Scientist: The target is a phage head-tail connector protein from Lachnospiraceae: MEELIDSIFSDLKTELNSELTGENDQALLLVKVRNAVDDVECVRNYQNHHTDEFKEKDLKKMKPVIKRLALYDWNTIGAEGHSSYSDNGTSRTFVSRDDILSQVIPFATVLSAQ

The starting minibinder is: SDIEIFEEYKQYVYGSYIDLINGQISEEDFRELFEHAIEELREKLEGSPNREYFIRRLIRFYFFLLYLYNN

Predicted starting complex, target first:
């Protein structure tokens, strides 16, 4: 799991490059990456038959969605209480967080009753 | 009891099969999840006189599911 987080964090540091100028920007970006992994894992609805090895392999396949979600959260810092950024307001106002998460198809819940 | 433990791992293999027929995992993933389930069942039944019987039952169940998937 830390390997995936580090991979995504490294990619985003490269992509954001000169935008990471604030004293705590790297730490905050890492928080956004960790949160994105957690949210995708939650939506994926892993079941008891899914081993930790399987979960990590599966989450690696969803790296693009996780990166997009982390970047979304990064780009909306400071706008959480507003409709959106200045010229903007859509969903673009934008693309909602839920729109990004909807790309993650949950596993079926396995009933263990009986 | 041994049967209750076996049924738990049979449910795990069946859950993996559901993932497979839904197109969410590969046959390789299904095999790897099955191999892990077998390893855990062997550990949970250590010392049981019925261990090999239940291992054979889980193996037969896995191959039966593979047969259904491929036919």
């Amino acid at each position: 799991m830390e390997e995936l987080i580090d991979s995504i964090f490294s990619d985003l540091k490269t992509e954001l490059n000169s935008e990471l100028t604030g004293e705590n920007d790297q730490a905050l970006l890492l928080v956004k990456v960790r949160n994105a992994v957690d949210d995708v894992e939650c939506v994926r609805n892993y079941q008891n038959h899914h081993t930790d090895e399987f979960k990590e392999k599966d989450l690696k396949k969803m790296k693009p969605v996780i990166k997009r979600l982390a970047l979304y959260d990064w780009n909306t810092i400071g706008a959480e209480g507003h409709s959106s950024y200045s010229d903007n307001g859509t969903s673009r106002t934008f693309v909602s967080r839920d729109d990004i998460l909807s790309q993650v198809i949950p596993f079926a819940t396995v009933l263990s009753a009986q | 009891s041994d049967i209750e433990i076996f049924e738990e791992y049979k449910q795990y293999v069946y859950g993996s099969y559901i993932d497979l027929i839904n197109g969410q995992i590969s046959e390789e993933d299904f095999r790897e999840l099955f191999e892990h389930a077998i390893e855990e069942l062997r550990e949970k039944l250590e010392g049981s006189p019925n261990r090999e019987y239940f291992i054979r039952r889980l193996i037969r169940f896995y191959f039966f599911l593979l047969y259904l998937y491929n036919n």

Every structure and outcome here is computed, with no laboratory measurement behind it.

In the first trial, the binder's His36, which rests against the target's Thr51 from helix 2, becomes threonine. What does His36Thr do?

Colleague: It ranks far lower than the parent, here the starting design, and cannot be placed reliably on the target. Threonine may be too short to replace the ring's contact. His36 stays.

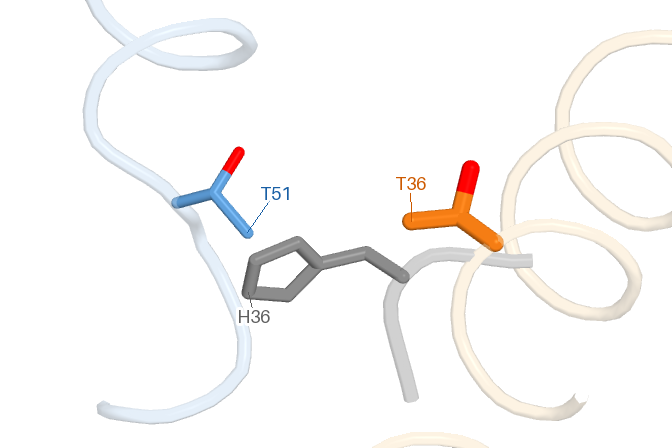
His36Thr near target Thr51, with the old side chain gray, the new one orange and target residues blue. Dashes in these pictures mark polar contacts in a single prediction; the text counts only contacts that most of the models share.

Scientist: Glu8, in the binder's helix 1, has no consistent contact with the target. How does Glu8Ile fare?

Colleague: It outperforms the parent in silico and becomes the new parent. Isoleucine makes no consistent contact either, so the interface does not explain the gain.

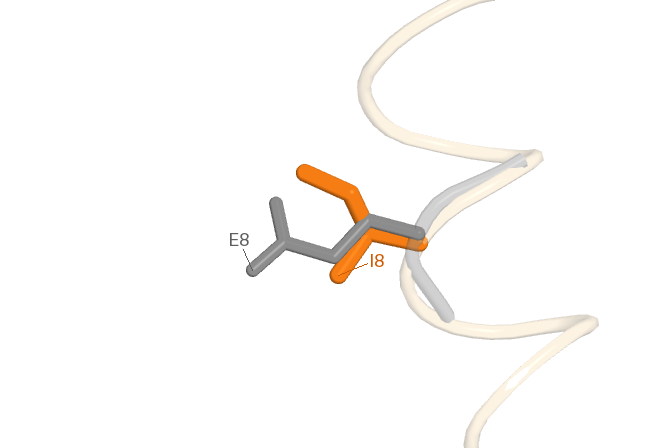
Glu8Ile, with no target residue near enough to draw.

Scientist: Asp29 in helix 2 lies against the target's Phe54 and forms salt bridges with its Lys57 and Lys61. What about Asp29Thr?

Colleague: The predicted effect is negative, so Asp29 stays. Threonine still meets Phe54, but the salt bridges disappear. The binder also loses Glu32's bridge to target Lys57 and Ile25's contact with target Phe107. A neutral side chain probably leaves these lysines short of a charged partner.

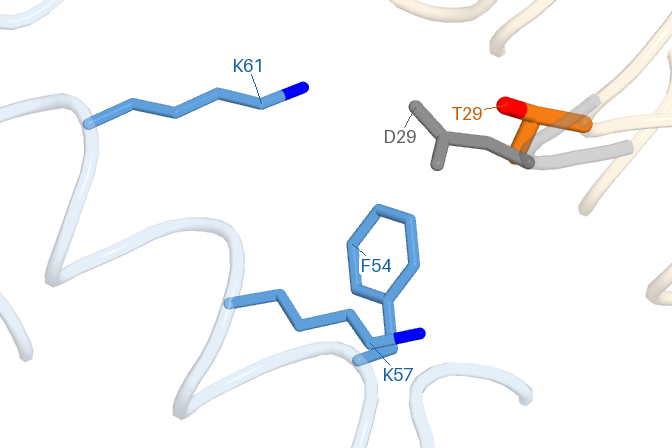
Asp29Thr with target Phe54, Lys57 and Lys61.

Scientist: Leu33, also in helix 2, nestles against the target's His50 and Phe54. What happens with Leu33Lys?

Colleague: It is far inferior by the score and is dropped. No dependable binding arrangement emerges. Lysine likely fits these rings less well than leucine, and its charge would be costly to shield from water.

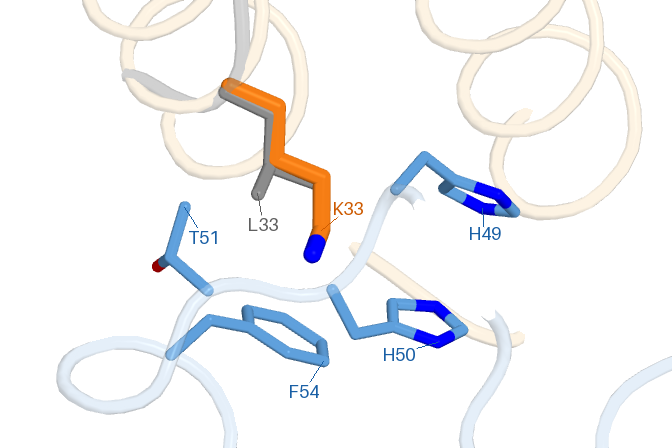
Leu33Lys overlaid on the parent's pose, with target His49, His50, Thr51 and Phe54.

Scientist: Gln24, in the binder's loop, hydrogen-bonds to the target backbone at Ile105 and Pro106 and leans on Phe107. How does Gln24Tyr compare?

Colleague: It ranks far lower, with the binder's placement uncertain, so glutamine remains. A slender, flexible amide can reach backbone groups in a way that a stiff aromatic ring probably cannot.

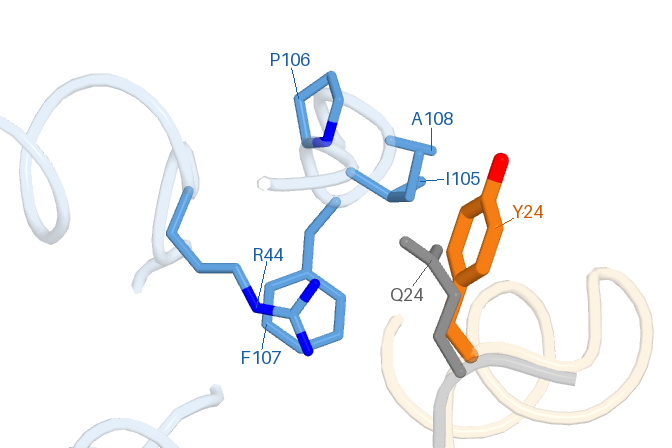
Gln24Tyr with target Arg44, Ile105, Pro106 and Phe107.

Scientist: Back to the binder's Leu33, against target His50 and Phe54. What does Leu33Ala do?

Colleague: It is predicted to be strongly deleterious and is set aside. Again the complex is poorly defined. Alanine adds no charge, so charge cannot be the whole problem here, and its lone methyl probably leaves a gap.

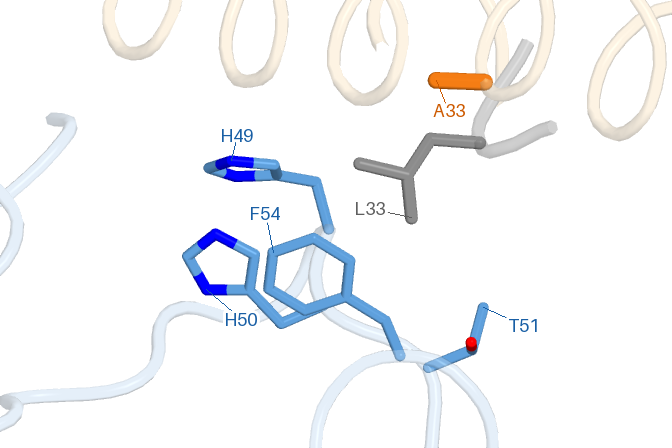
Leu33Ala with target His49, His50, Thr51 and Phe54.

Scientist: Asp19 in helix 1 hydrogen-bonds to the target's His49 and His50 and touches its Phe107. And Asp19His?

Colleague: That underperforms badly in silico, with no trustworthy pose, and Asp19 is kept. Histidine removes the negative charge and brings a larger ring among the target's own rings. Either could be responsible.

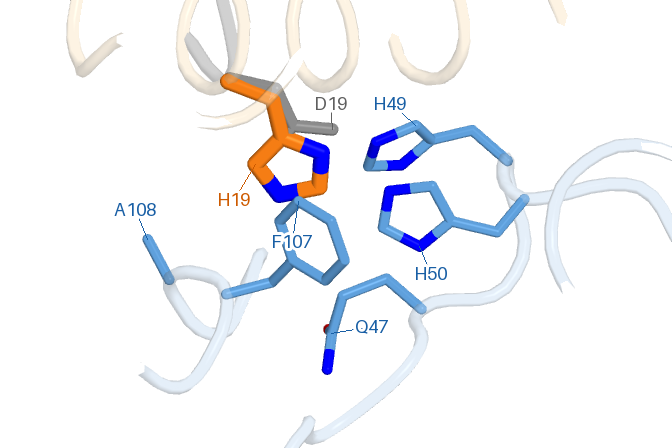
Asp19His overlaid on the parent's pose, with target His49, His50 and Phe107.

Scientist: Tyr12 in helix 1 lies against the target's Asn48 and His49. What comes of Tyr12Ser?

Colleague: It ranks lower, so tyrosine stays. Serine only grazes His49 and no longer reaches Asn48. Both side chains carry a hydroxyl, which suggests that the ring's reach and broad surface are what count.

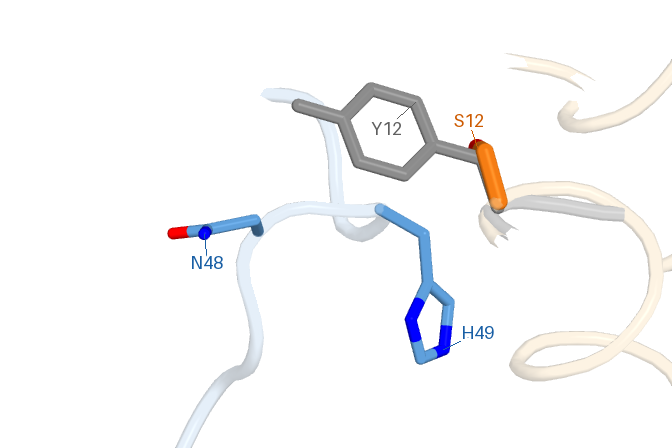
Tyr12Ser with target Asn48 and His49.

Scientist: What about Asp19Glu, replacing the binder aspartate that bonds to target His49 and His50 beside Phe107?

Colleague: The predicted effect is strongly negative, and the binder has no reliable placement. Glutamate keeps the charge and adds just a methylene. Taken with histidine, this suggests the site has little room for anything larger than aspartate, which stays.

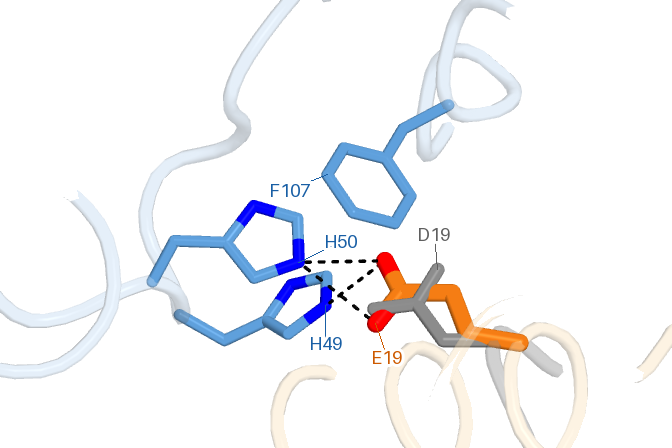
Asp19Glu with target His49, His50 and Phe107.

Scientist: Gly15 in helix 1 hydrogen-bonds through its backbone to the target's His49. How does Gly15Asn do?

Colleague: It is far inferior by the score and is discarded. The prediction settles on no clear pose. The helix approaches the target closely here, and asparagine may be too bulky or too polar for the space.

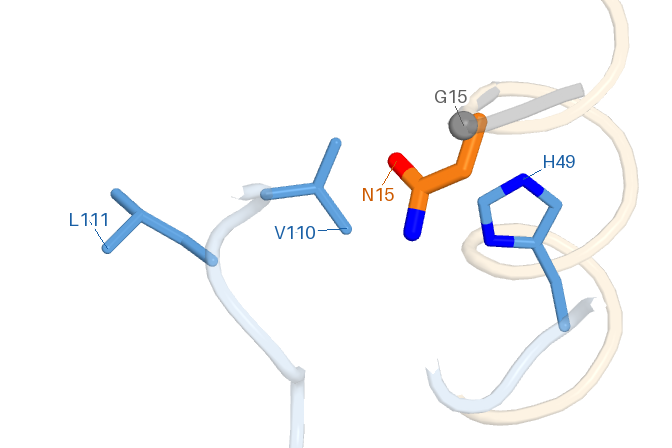
Gly15Asn with target His49, Val110 and Leu111.

Scientist: And Leu33Ile, at the binder position that meets target His50 and Phe54?

Colleague: It ranks far lower and leaves the docking uncertain, so leucine remains. Isoleucine matches it in size and hydrophobicity but branches nearer the backbone. With the lysine and alanine results, that points to a need for leucine's particular shape.

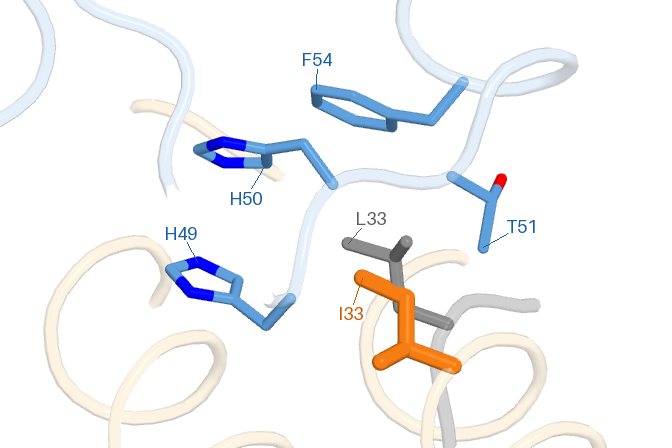
Leu33Ile with target His49, His50, Thr51 and Phe54.

Scientist: Ile3, near the start of helix 1, makes no lasting contact with the target. What does Ile3Glu do?

Colleague: It is predicted to be beneficial and joins Glu8Ile in the parent. Glutamate also stays clear of the target, so contacts offer no explanation. A negative charge often stabilizes a helix's first turn, though that is only a guess here.

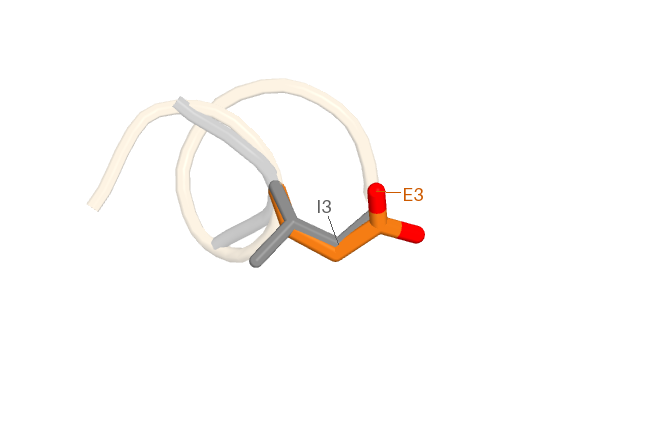
Ile3Glu, with no target residue close enough to show.

Scientist: Ser16 in helix 1 makes a hydrogen bond from its backbone to the target's His49. What about Ser16Tyr?

Colleague: It underperforms by a wide margin in silico and is not kept. Tyrosine lies against His49 and bonds to its backbone. The binder's Gln11 gains a bond to the backbone of target Leu111, and its Tyr14 and Ile18 reach target Val110. But binder Ile25 loses target Phe107, and binder Asp29 loses target Phe54 and Lys57. The bulky ring seems to shift the binder, favoring helix 1 at the expense of the loop and helix 2.

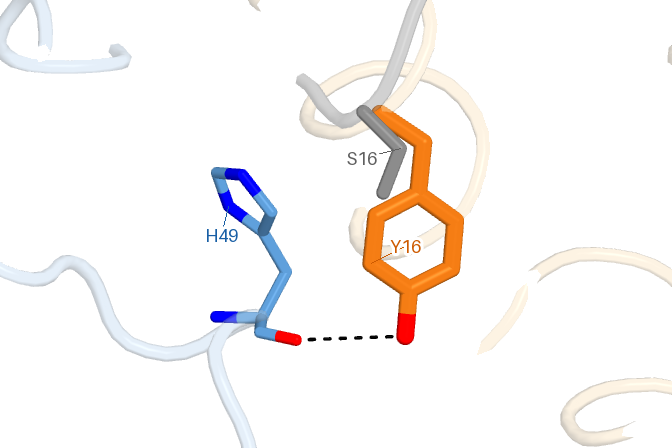
Ser16Tyr with target His49.

Scientist: Returning to the loop's Gln24, which bonds to the target backbone at Ile105 and Pro106 and touches Phe107, how does Gln24Val fare?

Colleague: It is inferior by the score, so glutamine stays. Valine still meets Phe107, but the backbone bonds are gone. Elsewhere, binder Tyr12 and Ile18 reach target Val110 and Ala108 respectively, and binder Ser16 hydrogen-bonds to target His49. Binder Asp19 loses its bonds to target His49 and His50, and binder Ile25 leaves target Phe54. As with tyrosine, the missing amide is a plausible cause.

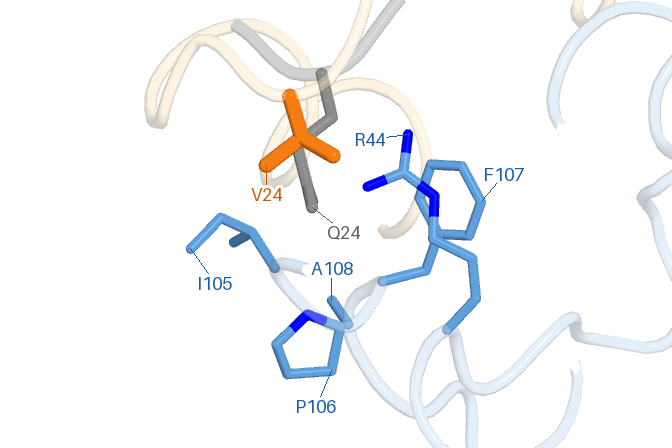
Gln24Val with target Arg44, Ile105, Pro106 and Phe107.

Scientist: What happens with Ser16Ile, where the binder's backbone bonds to target His49?

Colleague: The predicted effect is strongly negative, with no convincing pose, and serine is retained. Isoleucine and tyrosine are both larger and more hydrophobic, so a small polar residue probably suits this spot.

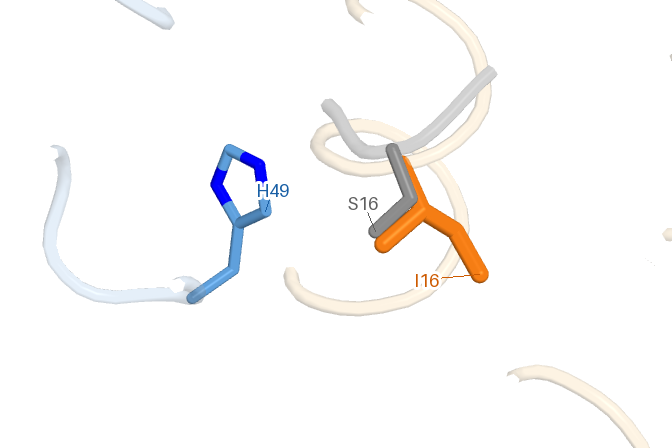
Ser16Ile with target His49.

Scientist: And Gly15Ala, at the binder glycine whose backbone bonds to target His49?

Colleague: It ranks higher and is carried forward. Alanine brushes the target's His49, Ala108 and Val110. Binder Tyr12 gains target Val110, binder Ile18 gains target Ala108, and binder Ser16 hydrogen-bonds to target His49. Meanwhile, binder Asp19 loses its bonds to target His49 and His50, and binder Gln24 its bond to the backbone of target Pro106.

Much of that rearrangement also appears with Gln24Val, so it cannot explain the gain alone. A methyl may fill a space too tight for asparagine, and alanine generally steadies a helix better than glycine.

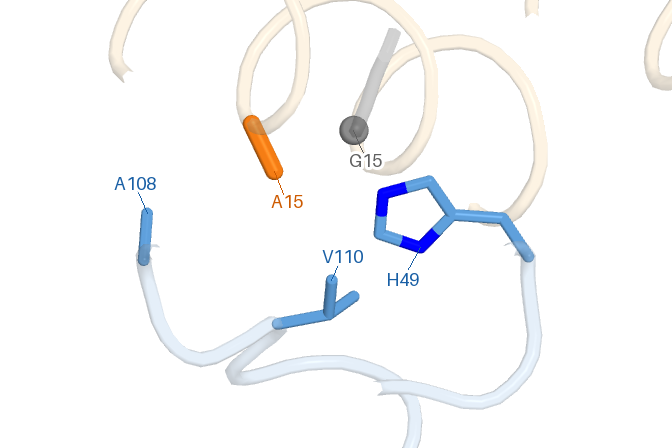
Gly15Ala with target His49, Ala108 and Val110.

Scientist: Which design comes out best overall?

Colleague: The one combining Ile3Glu, Glu8Ile and Gly15Ala. It ranks far higher than the start, and its interface is predicted with confidence. Its sequence is: SDEEIFEIYKQYVYASYIDLINGQISEEDFRELFEHAIEELREKLEGSPNREYFIRRLIRFYFFLLYLYNN

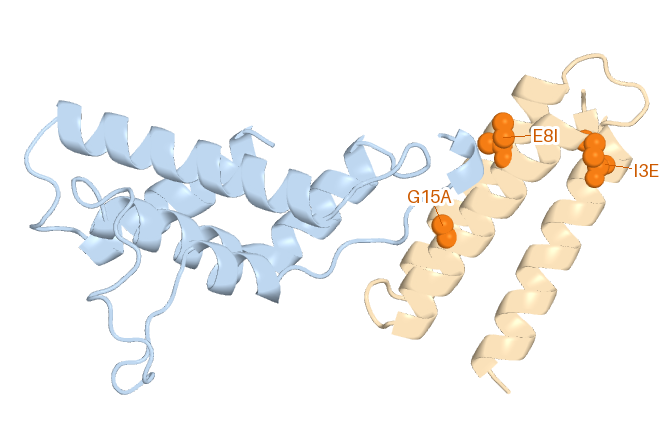
The final complex, with the target pale blue, the binder pale orange and the changed side chains as orange spheres.

Scientist: So what does this target want from a binder?

Colleague: Along helix 1, the predictions favor a large ring at Tyr12, covering target Asn48, His49 and Val110, then small residues where the fit appears close: Ala15, and Ser16 bonding to target His49. Position 19 prefers the short aspartate, which in the final design touches target Phe107 and bonds to the backbone of target Ala108.

In the loop, they favor the flexible amide of Gln24, now bonding to target Arg44 and lying against target Ile105 and Phe107. On helix 2, they favor a negative charge at Asp29 for target Lys57 and Lys61, leucine's shape at Leu33 for target His50 and Phe54, and the His36 ring against target Thr51.

The binder's Gln11, Ile18, Ile25 and Glu32 also make contacts, but their preferences are untested. Glu3 and Ile8 help the ranking from outside the interface.

The predictions disfavor bulk at positions 15, 16 and 19, shrinking Tyr12 or His36, removing Gln24's amide and neutralizing Asp29. Even swaps as conservative as Asp19Glu and Leu33Ile are predicted to be very costly.